# Designing a nanobody against holo-[acyl-carrier-protein] synthase

The target is holo-[acyl-carrier-protein] synthase from Nitrososphaerota, possibly a single domain of it. The site is a mostly helical surface with a few adjoining loop residues, and the binder is a 113-residue nanobody.

Target sequence: MKLLIGIDLQDLKKFRRAVNRSGDRFLKRIFTEREISYCYRFKDPIPHLAARFSAKEAFAKALKPVLEGRVFEWREIEVVSRGGKPVFNFSKRVMDALEKLGISDVELSLSHSGDYAVAVVLVSKC

Starting nanobody: QVQLQESGGGLVQPGGSLRLSCAASGTPDALKNAGWYRQAPGKERELVASIFSSGSTDYAESVEGRFTISRDNVKNTLYLQMNSLKPEDTAMYYCRDFLSNSWGQGTQVTVSS

On the target, the site comprises D24, L27, K28, E33, I36, S37, Y40, R41 and P45 in helices, and G23, F42 and K43 in loops. Numbering runs sequentially along each chain and follows no antibody scheme.

Nothing here has been measured: all structures and outcomes are computed. Each design adds one mutation to the reference, meaning the best design so far, and is compared with it. The starting nanobody is the first reference.

1. What does N33→R do in CDR1, where the binder's asparagine hydrogen-bonds to target D24? Prediction: The mutation is expected to hurt badly, and the reference stays. The nanobody can no longer be placed reliably on the target, so there are no new contacts to read. Arginine looks like a natural partner for aspartate, but its long, charged side chain may be hard to accommodate near target K28.

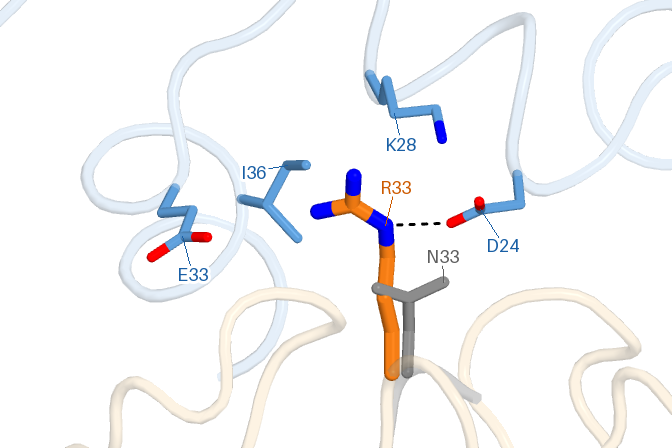
N33→R with target D24, K28, E33 and I36, showing the old side chain in gray, the new one in orange and target residues in blue. Only one of the repeated predictions is pictured each time, with dashes for its possible hydrogen bonds; only those that persist from model to model count as bonds in the text.

2. Binder S50 in CDR2 only grazes target S37, so how does S50→H fare? Prediction: It comes out far behind in the prediction and is dropped. No dependable binding arrangement emerges. A residue with little contact need not have empty space around it, and the histidine ring may not fit where serine does.

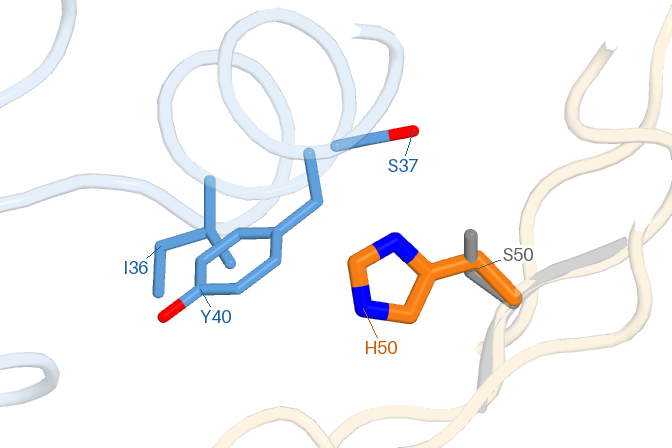
S50→H, overlaid on the reference pose, with target I36, S37 and Y40.

3. Binder F98 in CDR3 rests against target Y40 and hydrogen-bonds to it through its own backbone. What follows from F98→W? Prediction: The change is computed to be favorable, and this design becomes the reference. W98 lies across target I36, S37 and Y40. The backbone hydrogen bond disappears, as does one between binder D58 and target S37, which suggests that the larger ring's coverage of the helix outweighs both losses.

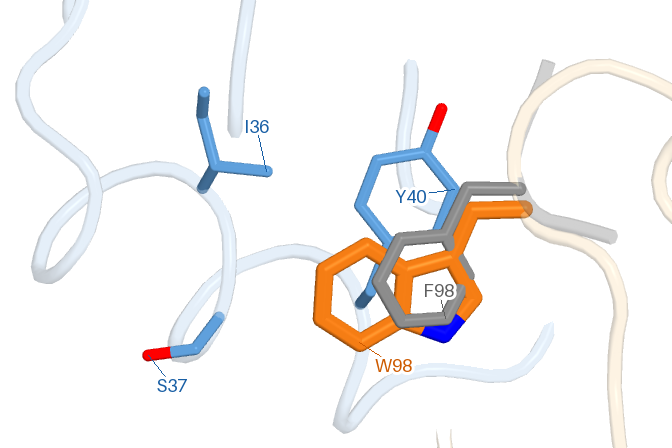
F98→W with target I36, S37 and Y40.

4. In this reference, binder S53 in CDR2 hydrogen-bonds to target D24 and K28. What is the effect of S53→P? Prediction: It is expected to reduce affinity sharply, so serine stays. The modelled complex is too uncertain to interpret. Proline removes the hydroxyl, but it also restricts the backbone and lacks an amide hydrogen, so a distorted loop is a plausible cause.

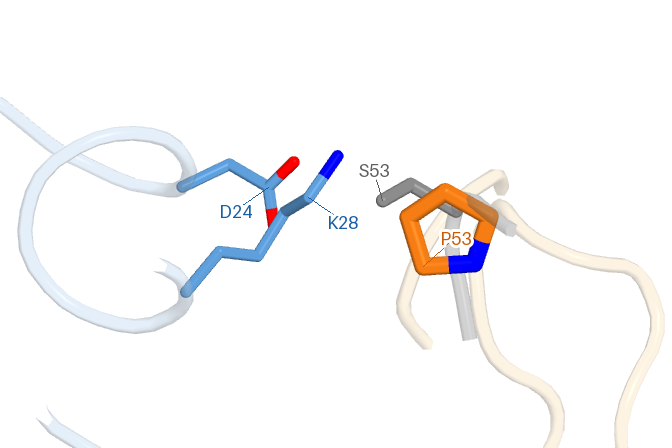
S53→P with target D24 and K28.

5. Binder N33 still hydrogen-bonds to target D24. How does N33→Y compare? Prediction: Tyrosine is expected to help, and it joins W98 in the new reference. Y33 keeps a hydrogen bond to D24 and also presses against target D24, L27 and I36. Next door, binder K32 gains close contact and a salt bridge with D24. A large, uncharged side chain probably suits this partly hydrophobic patch.

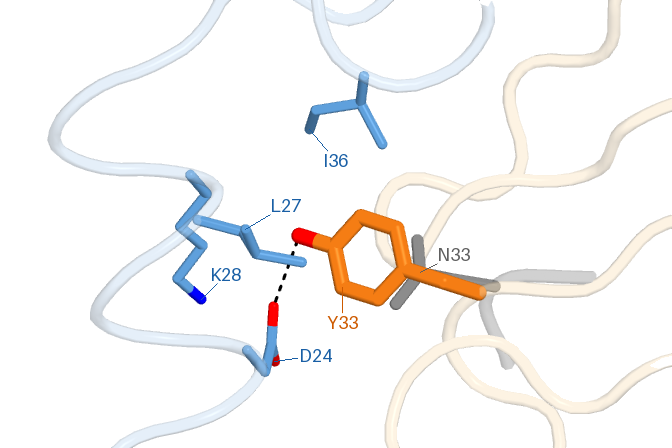
N33→Y with target D24, L27, K28 and I36.

6. What happens with S56→N in CDR2, where the binder's serine hydrogen-bonds to target E33? Prediction: This design comes out ahead in the prediction and becomes the reference, now carrying Y33, N56 and W98. Asparagine preserves the hydrogen bond and also nestles against E33. The likely benefit is its longer reach, which adds contact while still offering the carboxylate a donor.

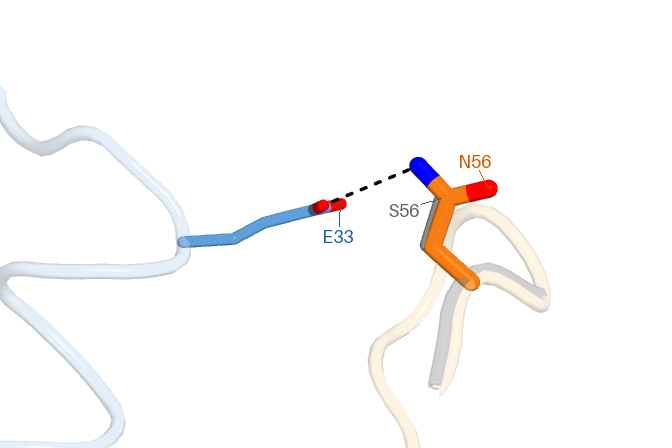
S56→N with target E33.

7. Binder F52 in CDR2 sits against target E33, I36 and S37. What does the larger ring of F52→W do? Prediction: It is computed to be strongly unfavorable, and F52 is retained. The nanobody has no reliable position on the target. Phenylalanine may already fill the space along this helix, leaving no room for an indole, even though the same exchange is favorable at binder position 98.

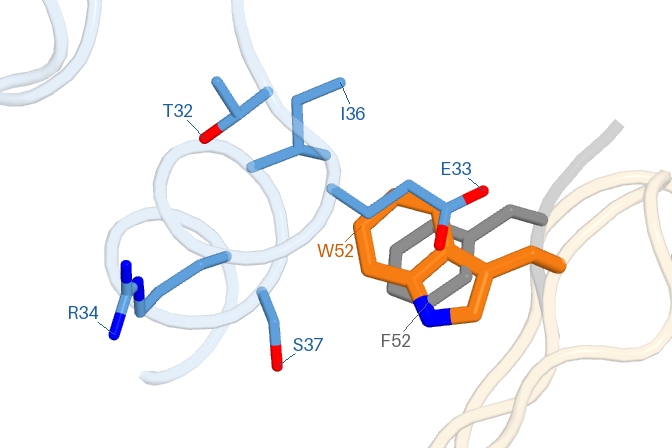
F52→W with target T32, E33, R34, I36 and S37.

8. What comes of W98→E, given that the binder's tryptophan covers target I36, S37 and Y40? Prediction: The mutation is expected to reduce affinity greatly and is set aside. No trustworthy complex results. Glutamate replaces a broad aromatic face with a smaller, charged group, which probably both loses the packing and is costly to bury against isoleucine and tyrosine.

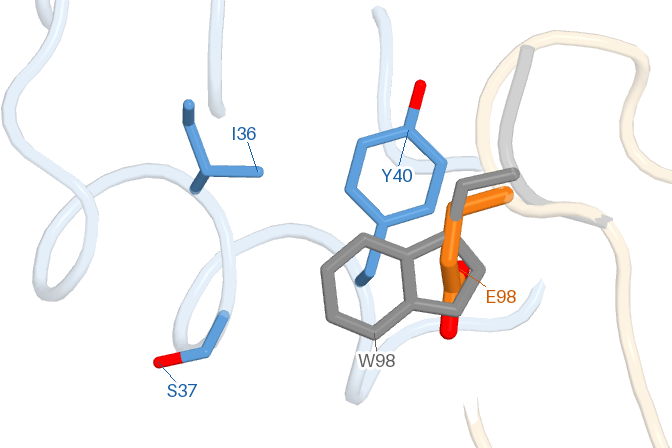
W98→E, overlaid on the reference pose, with target I36, S37 and Y40.

9. Binder R96 in CDR3 hydrogen-bonds to the backbone of target Y40, F42 and K43. How does R96→I turn out? Prediction: It falls far behind in the prediction, leaving the reference unchanged. The binding geometry becomes uncertain. Arginine can donate hydrogen bonds to several carbonyls where the target's helix gives way to a loop; isoleucine's side chain cannot, so an anchor is probably lost.

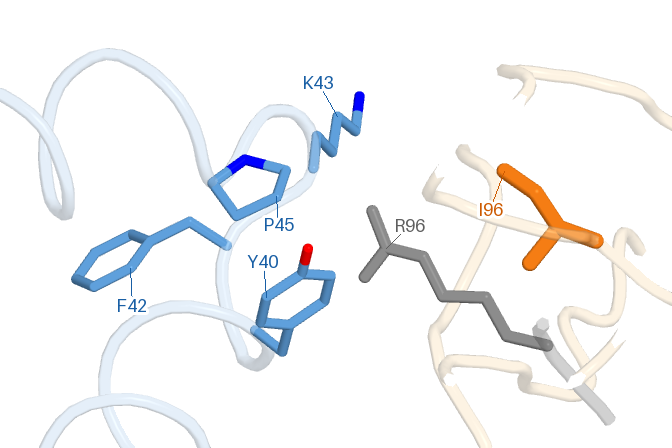
R96→I with target Y40, F42, K43 and P45.

10. Binder Y33 hydrogen-bonds to target D24 and leans on D24, L27 and I36. What does Y33→S change? Prediction: Serine is expected to hurt, and tyrosine stays. S33 still hydrogen-bonds to D24, but the packing is gone. This suggests that a hydroxyl alone is not enough and that the bulk of the side chain matters.

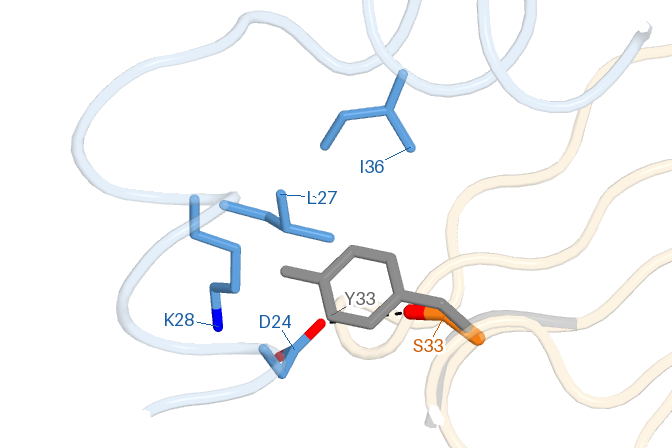
Y33→S with target D24, L27, K28 and I36.

11. And what of Y33→D, replacing the same binder ring against target D24, L27 and I36? Prediction: This is computed to be highly unfavorable and is not kept. D33 forms a salt bridge with target K28 but sits close to the like charge of D24. Binder S53 trades its hydrogen bond with D24 for one with K28, and binder S50 gains one to target S37. Repulsion and lost packing probably outweigh these additions.

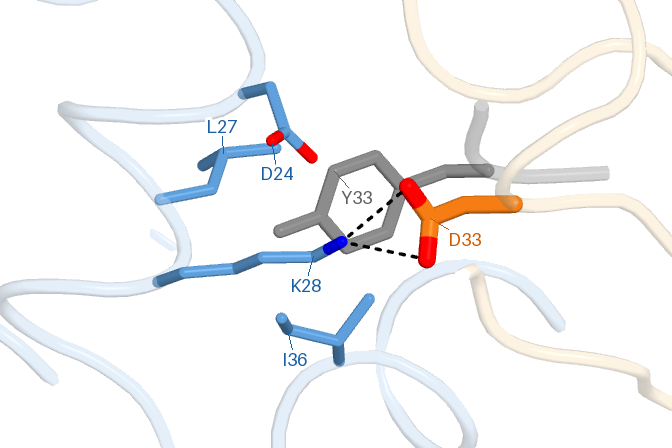
Y33→D with target D24, L27, K28 and I36.

12. How does R96→Y fare in place of the binder arginine that bonds to the backbone of target Y40, F42 and K43? Prediction: It is expected to hurt severely, so R96 remains. The two proteins settle into no convincing arrangement. Tyrosine can donate a hydrogen bond, but one hydroxyl on a rigid ring is unlikely to replace the several donors of a guanidinium group.

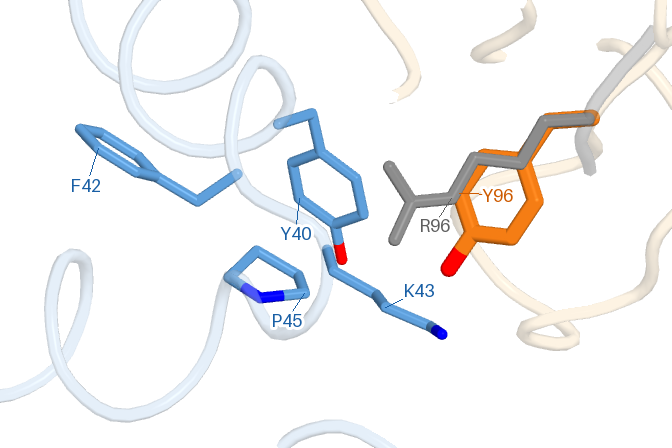
R96→Y with target Y40, F42, K43 and P45.

13. Binder S54 in CDR2 hydrogen-bonds to target E33. What is the result of S54→D? Prediction: The design comes out behind in the prediction, and serine is retained. Aspartate puts a negative charge near E33 in place of the hydrogen bond, and binder F52 loses its contact with target S37. Repulsion between the carboxylates may nudge the loop off the helix.

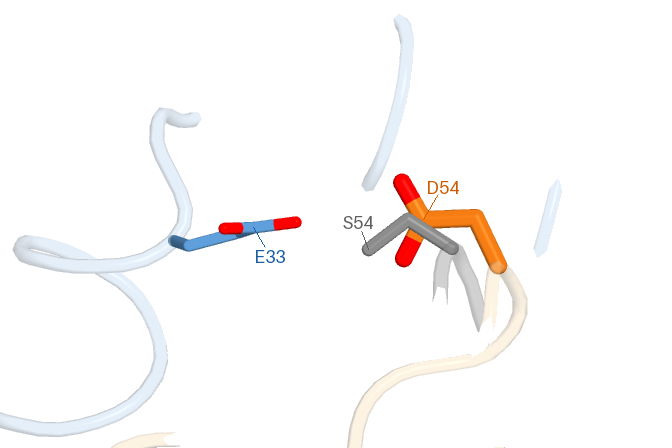
S54→D with target E33.

14. What does Y33→L do, given the binder tyrosine's hydrogen bond to target D24 and its contacts with D24, L27 and I36? Prediction: The two designs come out about level, and the reference keeps Y33. Leucine rests against D24 alone, with no hydrogen bond. The contacts do not fully explain the tie, but it suggests that uncharged bulk matters more here than any particular interaction of tyrosine.

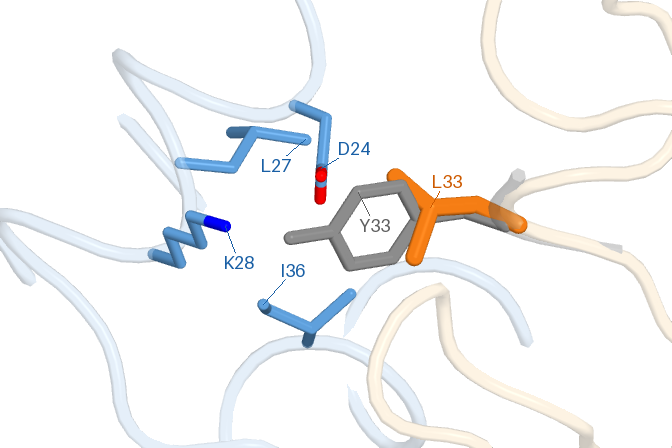
Y33→L with target D24, L27, K28 and I36.

15. Binder S53 hydrogen-bonds to target D24 in the current reference. What follows from S53→A? Prediction: Affinity is expected to stay about the same, and the reference is unchanged. Alanine only brushes D24. The hydroxyl therefore seems dispensable, which supports the idea that proline's penalty at this position comes from its ring and backbone constraints.

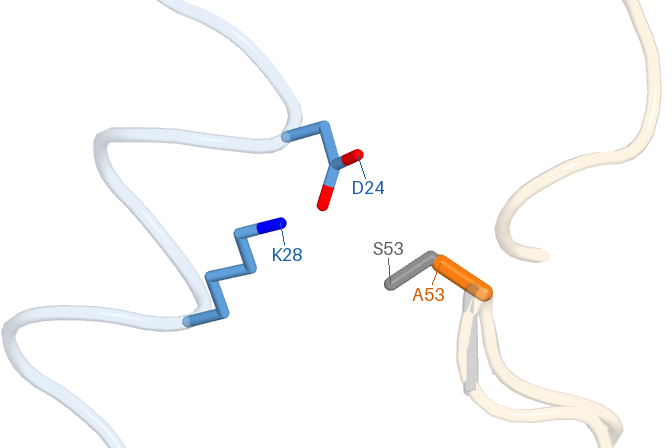
S53→A with target D24 and K28.

16. Binder L99 in CDR3 lies against target G23 and D24. How does L99→M compare? Prediction: Methionine is computed to be very unfavorable, so leucine stays. M99 keeps both contacts and reaches target L27, while binder S50 and D58 gain hydrogen bonds to target S37. Binder Y33 and S53, however, lose theirs to D24. The interface may shift, but since each lost bond seems dispensable alone, the contacts do not readily explain so large a penalty.

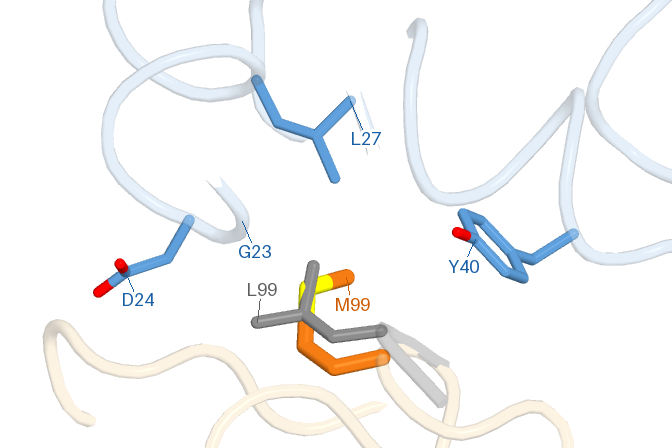
L99→M with target G23, D24, L27 and Y40.

17. What happens with N101→R in CDR3, where the binder's asparagine makes only glancing contact with target K43? Prediction: The mutation is expected to reduce affinity and is not carried forward. R101 comes close to target R16, another positive charge. Binder D58 gains a hydrogen bond to target S37, but this apparently does not offset the repulsion.

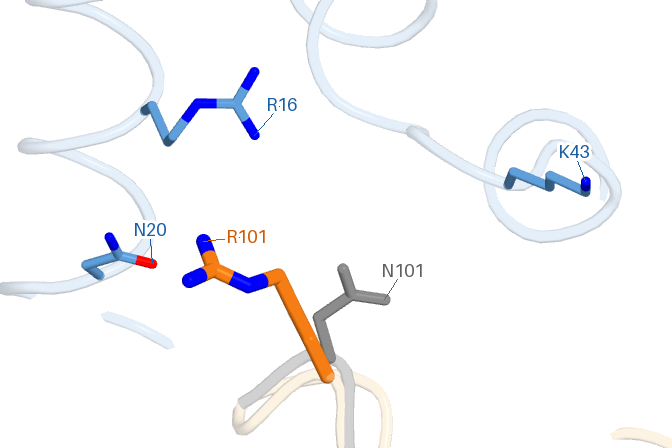
N101→R with target R16, N20 and K43.

18. What is the effect of R96→L, where the binder's arginine holds the backbone of target Y40, F42 and K43? Prediction: The design comes out far behind in the prediction, and arginine stays. L96 makes no consistent contact with the target. Taken with isoleucine and tyrosine, this suggests that the position depends on arginine's reach and multiple donors, for which hydrophobic bulk is no substitute.

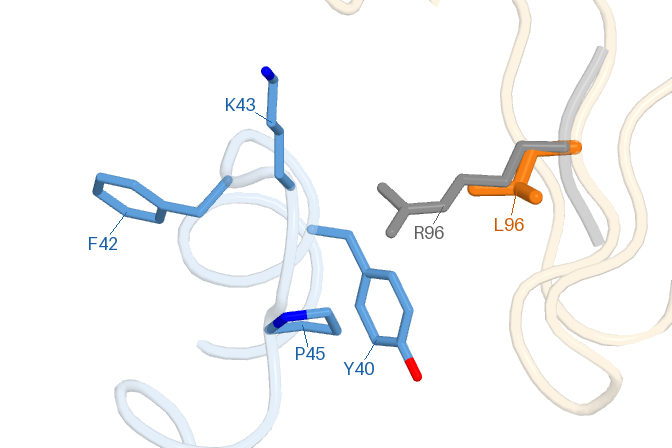
R96→L with target Y40, F42, K43 and P45.

The best of the series is design 6, which combines N33→Y, S56→N and F98→W. It comes out far ahead of the starting nanobody in the prediction, and its interface is modelled with confidence.

Final nanobody: QVQLQESGGGLVQPGGSLRLSCAASGTPDALKYAGWYRQAPGKERELVASIFSSGNTDYAESVEGRFTISRDNVKNTLYLQMNSLKPEDTAMYYCRDWLSNSWGQGTQVTVSS

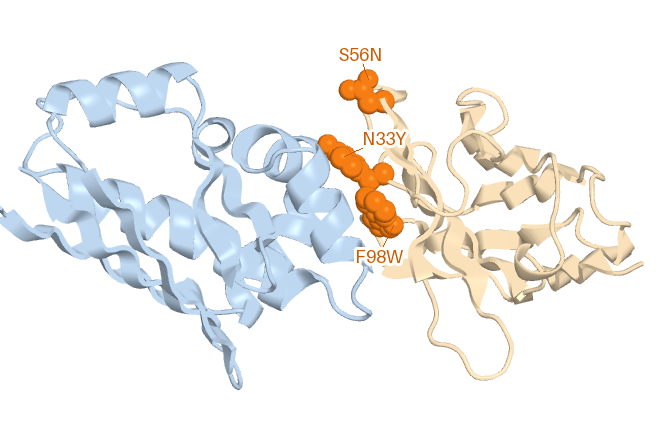
The final complex, with the target in pale blue, the binder in pale orange and the side chains that differ from the start as orange spheres.

Against this target, the predictions favor a binder that covers the helix bearing target I36, S37 and Y40 with aromatic rings of the appropriate size: phenylalanine at binder position 52 and tryptophan at 98. They also favor arginine at 96 to engage the backbone of target Y40, F42 and K43. In the binder framework, Y37 hydrogen-bonds to the backbone of target Y40 and L47 contacts target R41, though neither is varied here.

Around target D24, the preference is for a large, uncharged residue at binder position 33, either tyrosine or leucine, a small serine or alanine at 53, and leucine over methionine at 99. Binder K32 adds a salt bridge there. Facing target E33, neutral hydrogen-bond donors are favored, with serine at 54 and asparagine at 56.

The predictions disfavor a charge of either sign at binder position 33, an acid at 54 or 98, and arginine at 101 near target R16. They also argue against proline at 53 and extra bulk at 50 or 52.